Biochemist: Which surface of the target does this nanobody cover? The target is the ferrous-iron efflux pump FieF from Sporotomaculum syntrophicum, and I number both chains sequentially, without an antibody scheme.

Target: MVALLIVKEAGDLCRNAFDYLLDSKLTDTEEAKIIAVIEKHGDKFKGFHKLKTRKSGNMRHIDFHITVDPYTTALELHEITGCLKKAMWEEFQNTRVNIHVDPVGEEDQ

Starting nanobody: QVQLQESGGGLVQPGGSLRLSCTASESNVHLLIVGWYRQISGKERELVARIRYKYGTTDYSDSVKGRFTITRDNTKNTVYLQMNSLKRGDTAVYYCNAHIWINDEVNEIWGQGTQVTVSS

Predicted structure:
Amino acid sequence: MVALLIVKEAGDLCRNAFDYLLDSKLTDTEEAKIIAVIEKHGDKFKGFHKLKTRKSGNMRHIDFHITVDPYTTALELHEITGCLKKAMWEEFQNTRVNIHVDPVGEEDQ
Amino acid sequence: QVQLQESGGGLVQPGGSLRLSCTASESNVHLLIVGWYRQISGKERELVARIRYKYGTTDYSDSVKGRFTITRDNTKNTVYLQMNSLKRGDTAVYYCNAHIWINDEVNEIWGQGTQVTVSS
Repeated sequence: MVALLIVKEAGDLCRNAFDYLLDSKLTDTEEAKIIAVIEKHGDKFKGFHKLKTRKSGNMRHIDFHITVDPYTTALELHEITGCLKKAMWEEFQNTRVNIHVDPVGEEDQ
Repeated sequence: QVQLQESGGGLVQPGGSLRLSCTASESNVHLLIVGWYRQISGKERELVARIRYKYGTTDYSDSVKGRFTITRDNTKNTVYLQMNSLKRGDTAVYYCNAHIWINDEVNEIWGQGTQVTVSS
């Protein structure tokens, strides 16, 4: 019994060390929380798409596009993206958020 | 209490097709991510396919890519798994998994599972 527990614990430690050294996927729970944060602020933009997430060490990388009115000012964009980044920081510590802005009608270009 | 209703499993010959469905029981459910997992006898439960419900973005395990298709019907809170070109190795209990947004919290829900058996 003790030997089996030691093997299991050693295996867990090796797996954890390997995952820390390599990029990994976020869990579905983490991604669901990211989607919920984006949708909670959805009144500030027209839509979002191309969500990509990954975890490297203890840092989460969150990358997505928002669709905005083409005449949105630079100041408005700064405020919208800053609000989204702050909301992600409140949900997850050690997060890098990169938000790409697409005008309506240019989402695929 | 929100529950997931699974259907569509059964016995099928190799090369055959099945369509699984998973429906959330409550009309006020906001589905965020819905997926299908399977447990092959003697193995751990593994991801088969998932969909970001509102946006339709999908991800598949390599073992089913090109053969299985996950889709959703936004009007019915339902997700489908179309399984084509079934192989004996696809025999498993298939579980629906959903992350829902309710009362400002994200919650994970599992279905009870449905058996898929591929046998000649």

Structural biologist: It covers one face of a helix and a neighbouring strand and loop. Target A32, I35 and A36 form a nonpolar patch, with acidic D28 and E31 at one end, E39 at the other, and F48 and L51 alongside. Every structure and outcome here is computed, so treat each as a plausible guess rather than a measurement.

Biochemist: Should the binder changes Y55N and D59Y go forward into affinity maturation?

Structural biologist: No, they are predicted to undermine binding badly. In CDR2, Y55 lies against target E39 and F48 and hydrogen-bonds to E39, while binder D59 forms a salt bridge with target K25. The variant has no reliable pose. Losing the ring, the charge or both could be responsible.

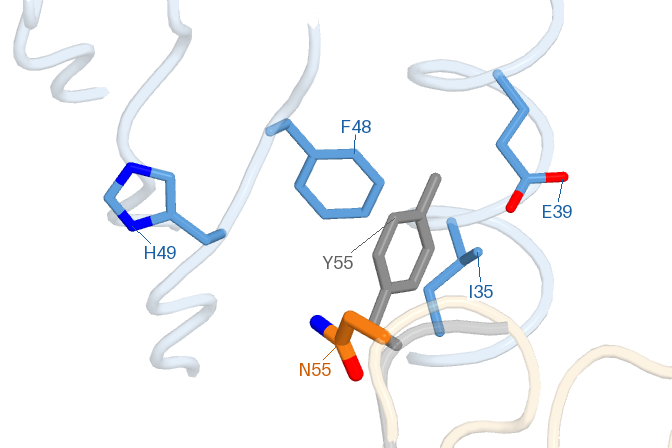
Y55N, with the variant laid onto the earlier pose, shows the old side chain in gray, the new in orange, and target I35, E39, F48 and H49 in blue. These views use one predicted model apiece and draw its polar contacts as dashes; the text follows the consensus of the predictions, so the two can differ.

Biochemist: What happens when the binder carries K54R and Y55W?

Structural biologist: Predicted binding deteriorates. Binder K54 only grazes target E39, and arginine keeps its charge. Tryptophan keeps position 55 aromatic but adds bulk and lacks the hydroxyl. It may fit poorly, though the variant's placement is too uncertain to tell.

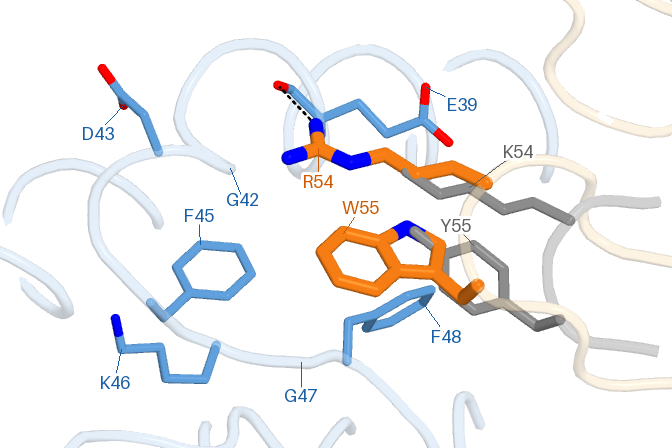
Y55W and K54R are shown near target E39, F45 and F48.

Biochemist: Do L32Y and W101L bring a gain in affinity?

Structural biologist: Yes, predicted affinity improves greatly, and this becomes the current lead. In CDR1, Y32 covers target A32, I35 and A36, as leucine does. In CDR3, L101 gives up tryptophan's contacts with target A36 and K40. Elsewhere, binder K54 gains a salt bridge to target E39, and binder R50 a hydrogen bond to the backbone of target L26. The loops may settle better, but neither change can take sole credit.

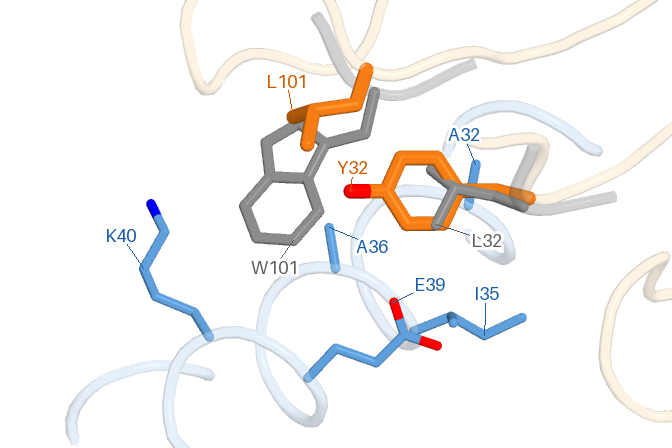
L32Y and W101L are shown with target A32, I35, A36 and K40.

Biochemist: Does Y32L with D104A improve binding, or is it a liability?

Structural biologist: It is predicted to be a serious liability. Leucine touches the same patch as tyrosine, and binder position 104 has no steady contact either way. However, binder K54 and Y55 lose their polar links to target E39, and binder R50 loses its backbone hydrogen bond, so the cost may be indirect.

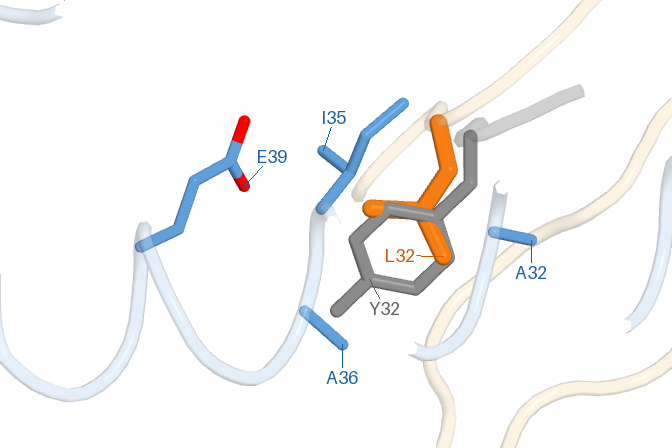
Y32L is shown beside target A32, I35, A36 and E39.

Biochemist: Judge the variant with R50N and D59W: does binding drop?

Structural biologist: Yes, modelled binding drops steeply. In the current lead, R50 pairs with target D28 and E31, and binder D59 with target K25. No dependable pose emerges with the neutral replacements, plausibly because this end of the site relies on complementary charges.

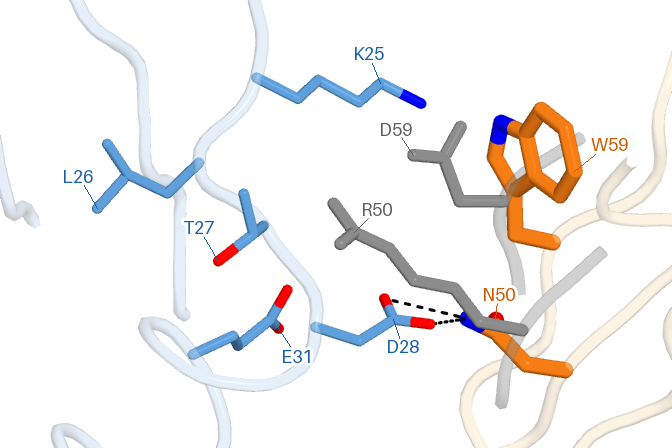
R50N and D59W are shown with target K25, D28 and E31.

Biochemist: Is the variant with H30K and R52K a weaker or stronger partner?

Structural biologist: Much weaker, the prediction suggests. Binder H30 hydrogen-bonds to target E39, while binder R52 pairs with target E31, rests on I35 and L51, and bonds to the L51 backbone. Lysines might seem suited to nearby acids, but the variant cannot be placed with confidence, and the cause stays unclear.

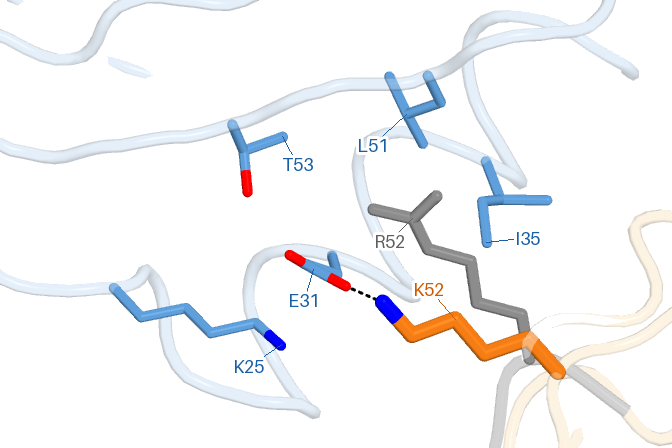
R52K is shown near target E31, I35 and L51.

Biochemist: Should I33F and H99F be carried forward?

Structural biologist: No, they are expected to weaken binding severely. Binder I33 sits against target D28, E31 and A32. Binder H99 meets target D28, T29 and A32, with a hydrogen bond to T29. Two phenyl rings might crowd this stretch of helix, although there is no trustworthy pose to check.

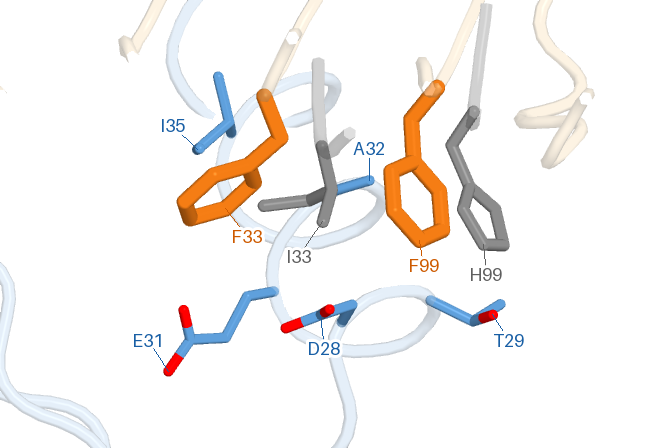
I33F and H99F are shown with target D28, T29, E31 and A32.

Biochemist: What happens to binding with Y32L and H99N?

Structural biologist: It is predicted to stay about level, so the current lead stands. Binder N99 keeps the hydrogen bond to target T29 but no longer lies against D28. Binder L32 loses touch with target A36, while binder I33 picks up target I35. The two changes could be offsetting each other.

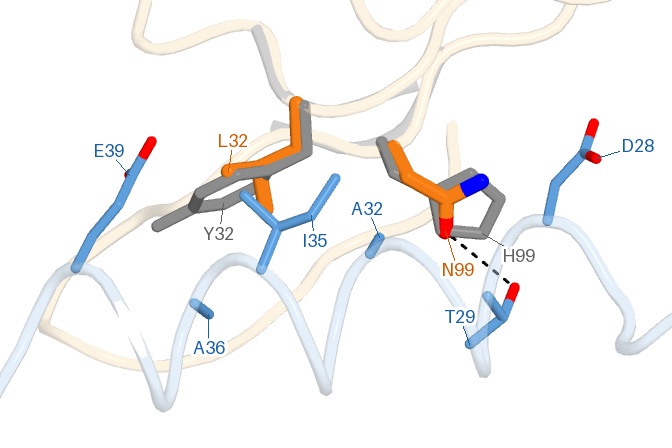
H99N and Y32L are shown along target D28, T29, A32, I35 and A36.

Biochemist: Do Y32L, N103D and N107H raise affinity?

Structural biologist: No, they reduce predicted affinity. Leucine covers the same nonpolar patch, and binder positions 103 and 107 make no lasting contact before or after. Binder R50 and R52 lose their hydrogen bonds to the target backbone, which may contribute, but contacts at the changed positions don't explain the result.

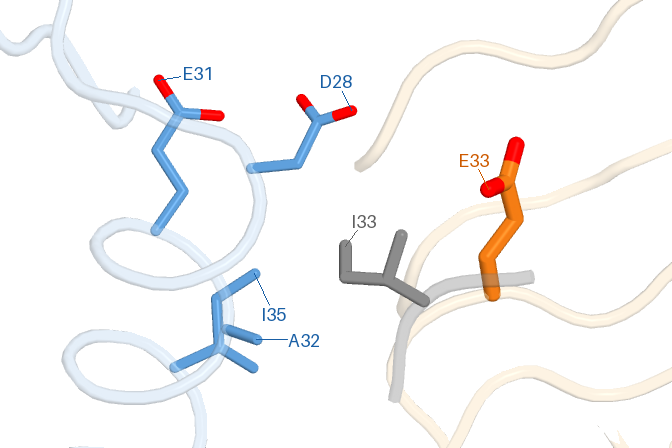
I33E is shown with target D28, E31, A32 and I35.

Biochemist: Step back to I33E with D59N, the round just before that triple change, made on the same lead. Is it an improvement or a liability?

Structural biologist: A major liability, by prediction, with no credible pose. Glutamate puts a negative charge where binder I33 touches target D28 and E31, which probably causes repulsion. Asparagine also removes the charge that binder D59 offers target K25. Neither this pair nor the Y32L, N103D and N107H combination is kept.

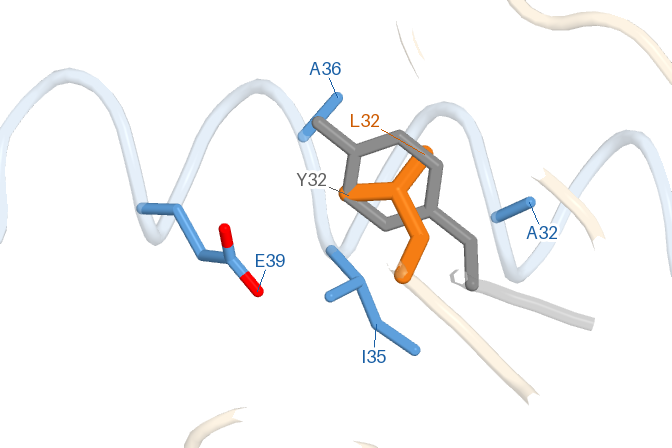
Y32L is shown facing target A32, I35, A36 and E39.

Biochemist: Judge Y32L, R52I and T57G together: does binding drop?

Structural biologist: No, computed binding climbs, and all three enter the current lead. Binder I52 gives up arginine's salt bridge to target E31 and its backbone hydrogen bond, and rests on target I35 and F48. A compact nonpolar side chain may suit those hydrophobic neighbours better. Binder L32 keeps tyrosine's contacts, and position 57 stays off the target, though glycine could alter the loop's shape. This round cannot separate their contributions.

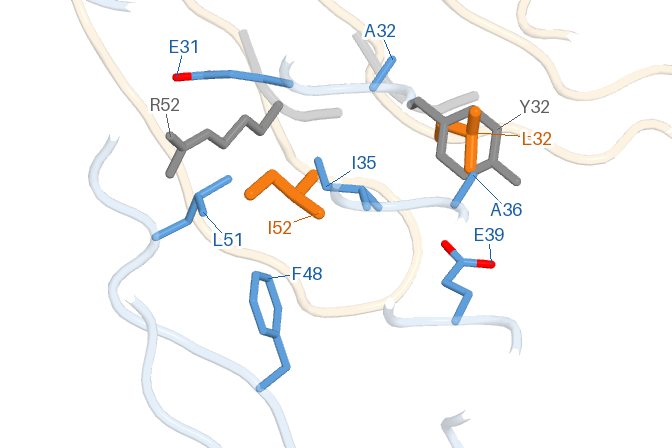
Y32L and R52I are shown with target E31, A32, I35, F48 and L51.

Biochemist: Do Y55M and V106A make a weaker or stronger partner?

Structural biologist: Weaker, as modelled. In the current lead, Y55 spreads across target I38, E39, F45 and F48, whereas methionine reaches only F48. Shortening binder V106 keeps target A32 but loses K33. Both changes cover less of the target, which likely accounts for the decline.

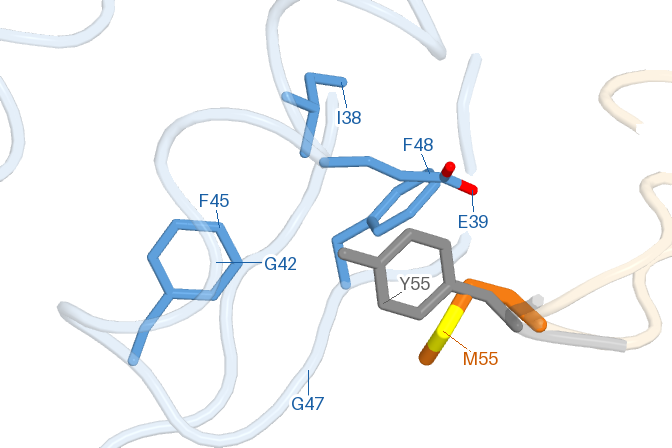
Y55M is shown among target I38, E39, F45 and F48.

Biochemist: Do I33R and I52W belong in the matured binder?

Structural biologist: No, predicted binding suffers greatly. Binder R33 forms a salt bridge with target E31 but loses isoleucine's contact with A32. Binder W52 adds target L51 to I35 and F48, while binder Y55 loses target I38. These contacts hardly explain so large a fall, though the extra bulk may strain the fit.

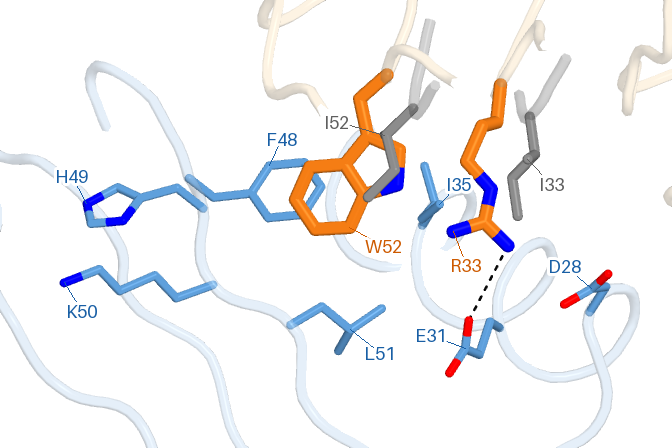
I33R and I52W are shown with target E31, I35, F48 and L51.

Biochemist: What happens when the binder carries L31K, L32R and K54G?

Structural biologist: Binding is expected to deteriorate sharply, and the pose becomes uncertain. Binder L31 only brushes target E39, but binder L32 lies on the nonpolar patch, where burying arginine's charge would presumably be costly. Glycine also removes the side chain that binder K54 lays against target E39.

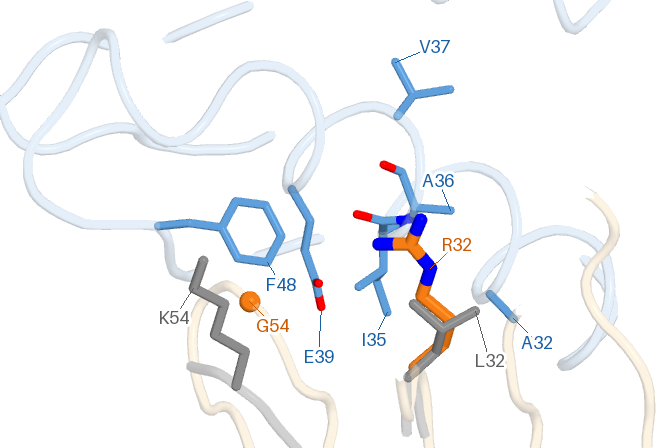
L32R and K54G, with the variant laid onto the earlier pose, are shown near target A32, I35, A36 and E39.

Biochemist: Is I33K with L101Y a gain in affinity?

Structural biologist: No, computed affinity is far lower. Binder K33 forms salt bridges with target D28 and E31 but loses contact with A32. Binder Y101 touches target A36, as L101 does in the current lead. As with arginine at 33, the new ion pairs may not repay the cost of stripping water from a charge.

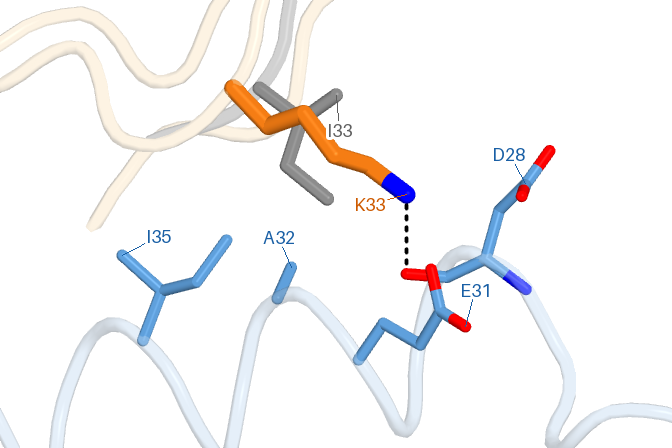
I33K is shown beside target D28, E31, A32 and I35.

Biochemist: Do I33V and H99Y help, or are they a liability?

Structural biologist: Neither; they are predicted to be roughly neutral, and are not kept. Valine only skims target A32 and I35, where isoleucine sits snugly. Binder Y99 still covers target D28, T29 and A32 without histidine's hydrogen bond, hinting that this bond is dispensable.

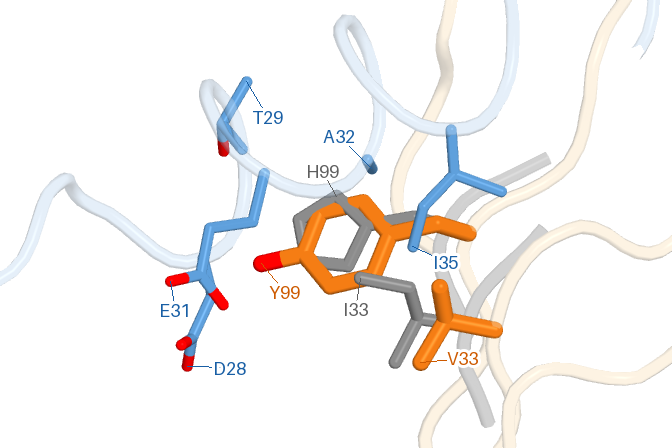
H99Y and I33V are shown with target D28, T29, A32 and I35.

Biochemist: Judge L32F, Y55V and L101N: does binding fall?

Structural biologist: Yes, predicted binding falls a long way, and the nanobody shifts on the target. Binder F32 keeps leucine's contacts, but V55 retains only target F48, and binder N101 lets go of target A36. Reduced packing is a plausible cause, though the shift makes it hard to assign.

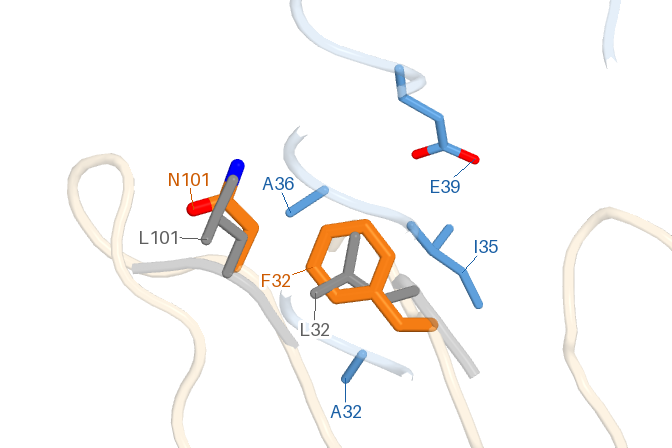
L32F and L101N are shown near target A32, I35 and A36.

Biochemist: Is the variant with Y53W and H99L a weaker or stronger partner?

Structural biologist: Stronger, according to the prediction, and it becomes the current lead. Binder L99 lies on target D28, T29 and A32 without the hydrogen bond, so nonpolar packing seems sufficient there. Position 53 has no steady contact either way, but its neighbours rearrange. Binder I52 gains target L51, binder K54 gains target F48, and binder Y55 trades target I38 and E39 for H49. Either change could drive the gain.

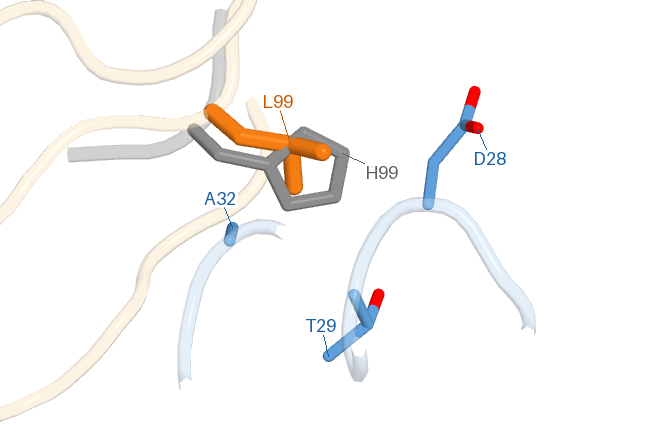
H99L is shown against target D28, T29 and A32.

Biochemist: Should W53Y and L99N go forward?

Structural biologist: No, they are predicted to weaken binding. Binder N99 restores the hydrogen bond to target T29 but loses contact with D28, and the CDR2 rearrangement reverses. The polar bond apparently does not make up for those losses.

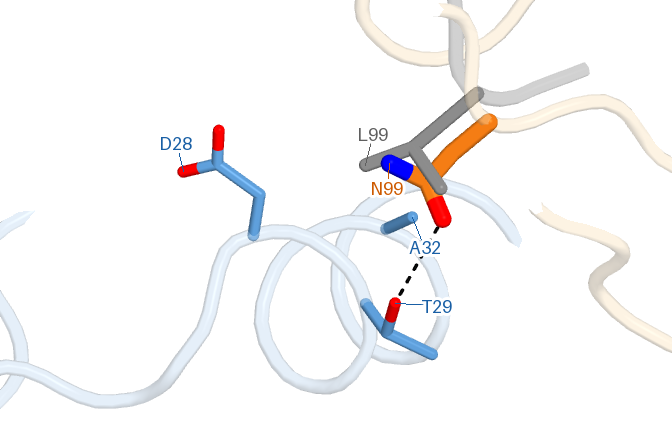
L99N is shown against target D28, T29 and A32.

Biochemist: Which design comes out best overall?

Structural biologist: The one carrying R52I, Y53W, T57G, H99L and W101L, with position 32 back at leucine. It is predicted to bind far better than the start, and its interface is modelled with confidence.

Final nanobody: QVQLQESGGGLVQPGGSLRLSCTASESNVHLLIVGWYRQISGKERELVARIIWKYGGTDYSDSVKGRFTITRDNTKNTVYLQMNSLKRGDTAVYYCNALILINDEVNEIWGQGTQVTVSS

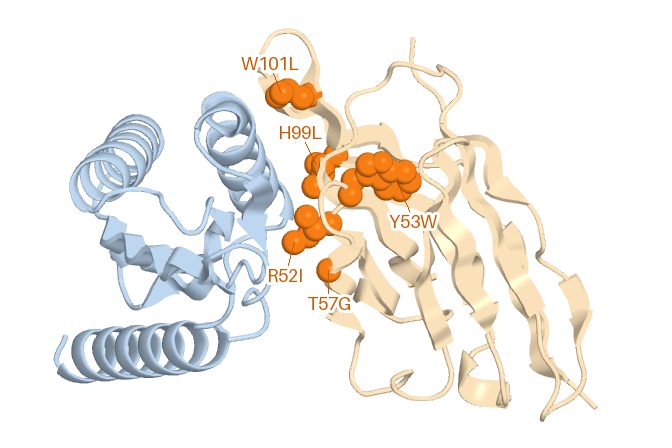
The final complex shows the target in pale blue and the binder in pale orange, with side chains that differ from the start as orange spheres.

Biochemist: What does this target want from a binder?

Structural biologist: The predictions favor medium-sized nonpolar side chains in the middle: binder L32, I33, L99, L101 and V106 along the helix around target A32, and binder I52 on target I35 and L51. Tyrosine also appears acceptable at binder positions 32 and 99. Around that core, they favor binder R50 paired with target D28 and E31, hydrogen bonds from binder Y37 and H30 to target D28 and E39 respectively, and binder Y55 beside target F48.

They disfavor designs that put a charge at binder 32 or 33, add bulk at 33, replace Y55, or remove the charges at 50 and 59. Because the changes come in groups, each preference is an inference, but close nonpolar packing in the centre seems to count for more than extra salt bridges.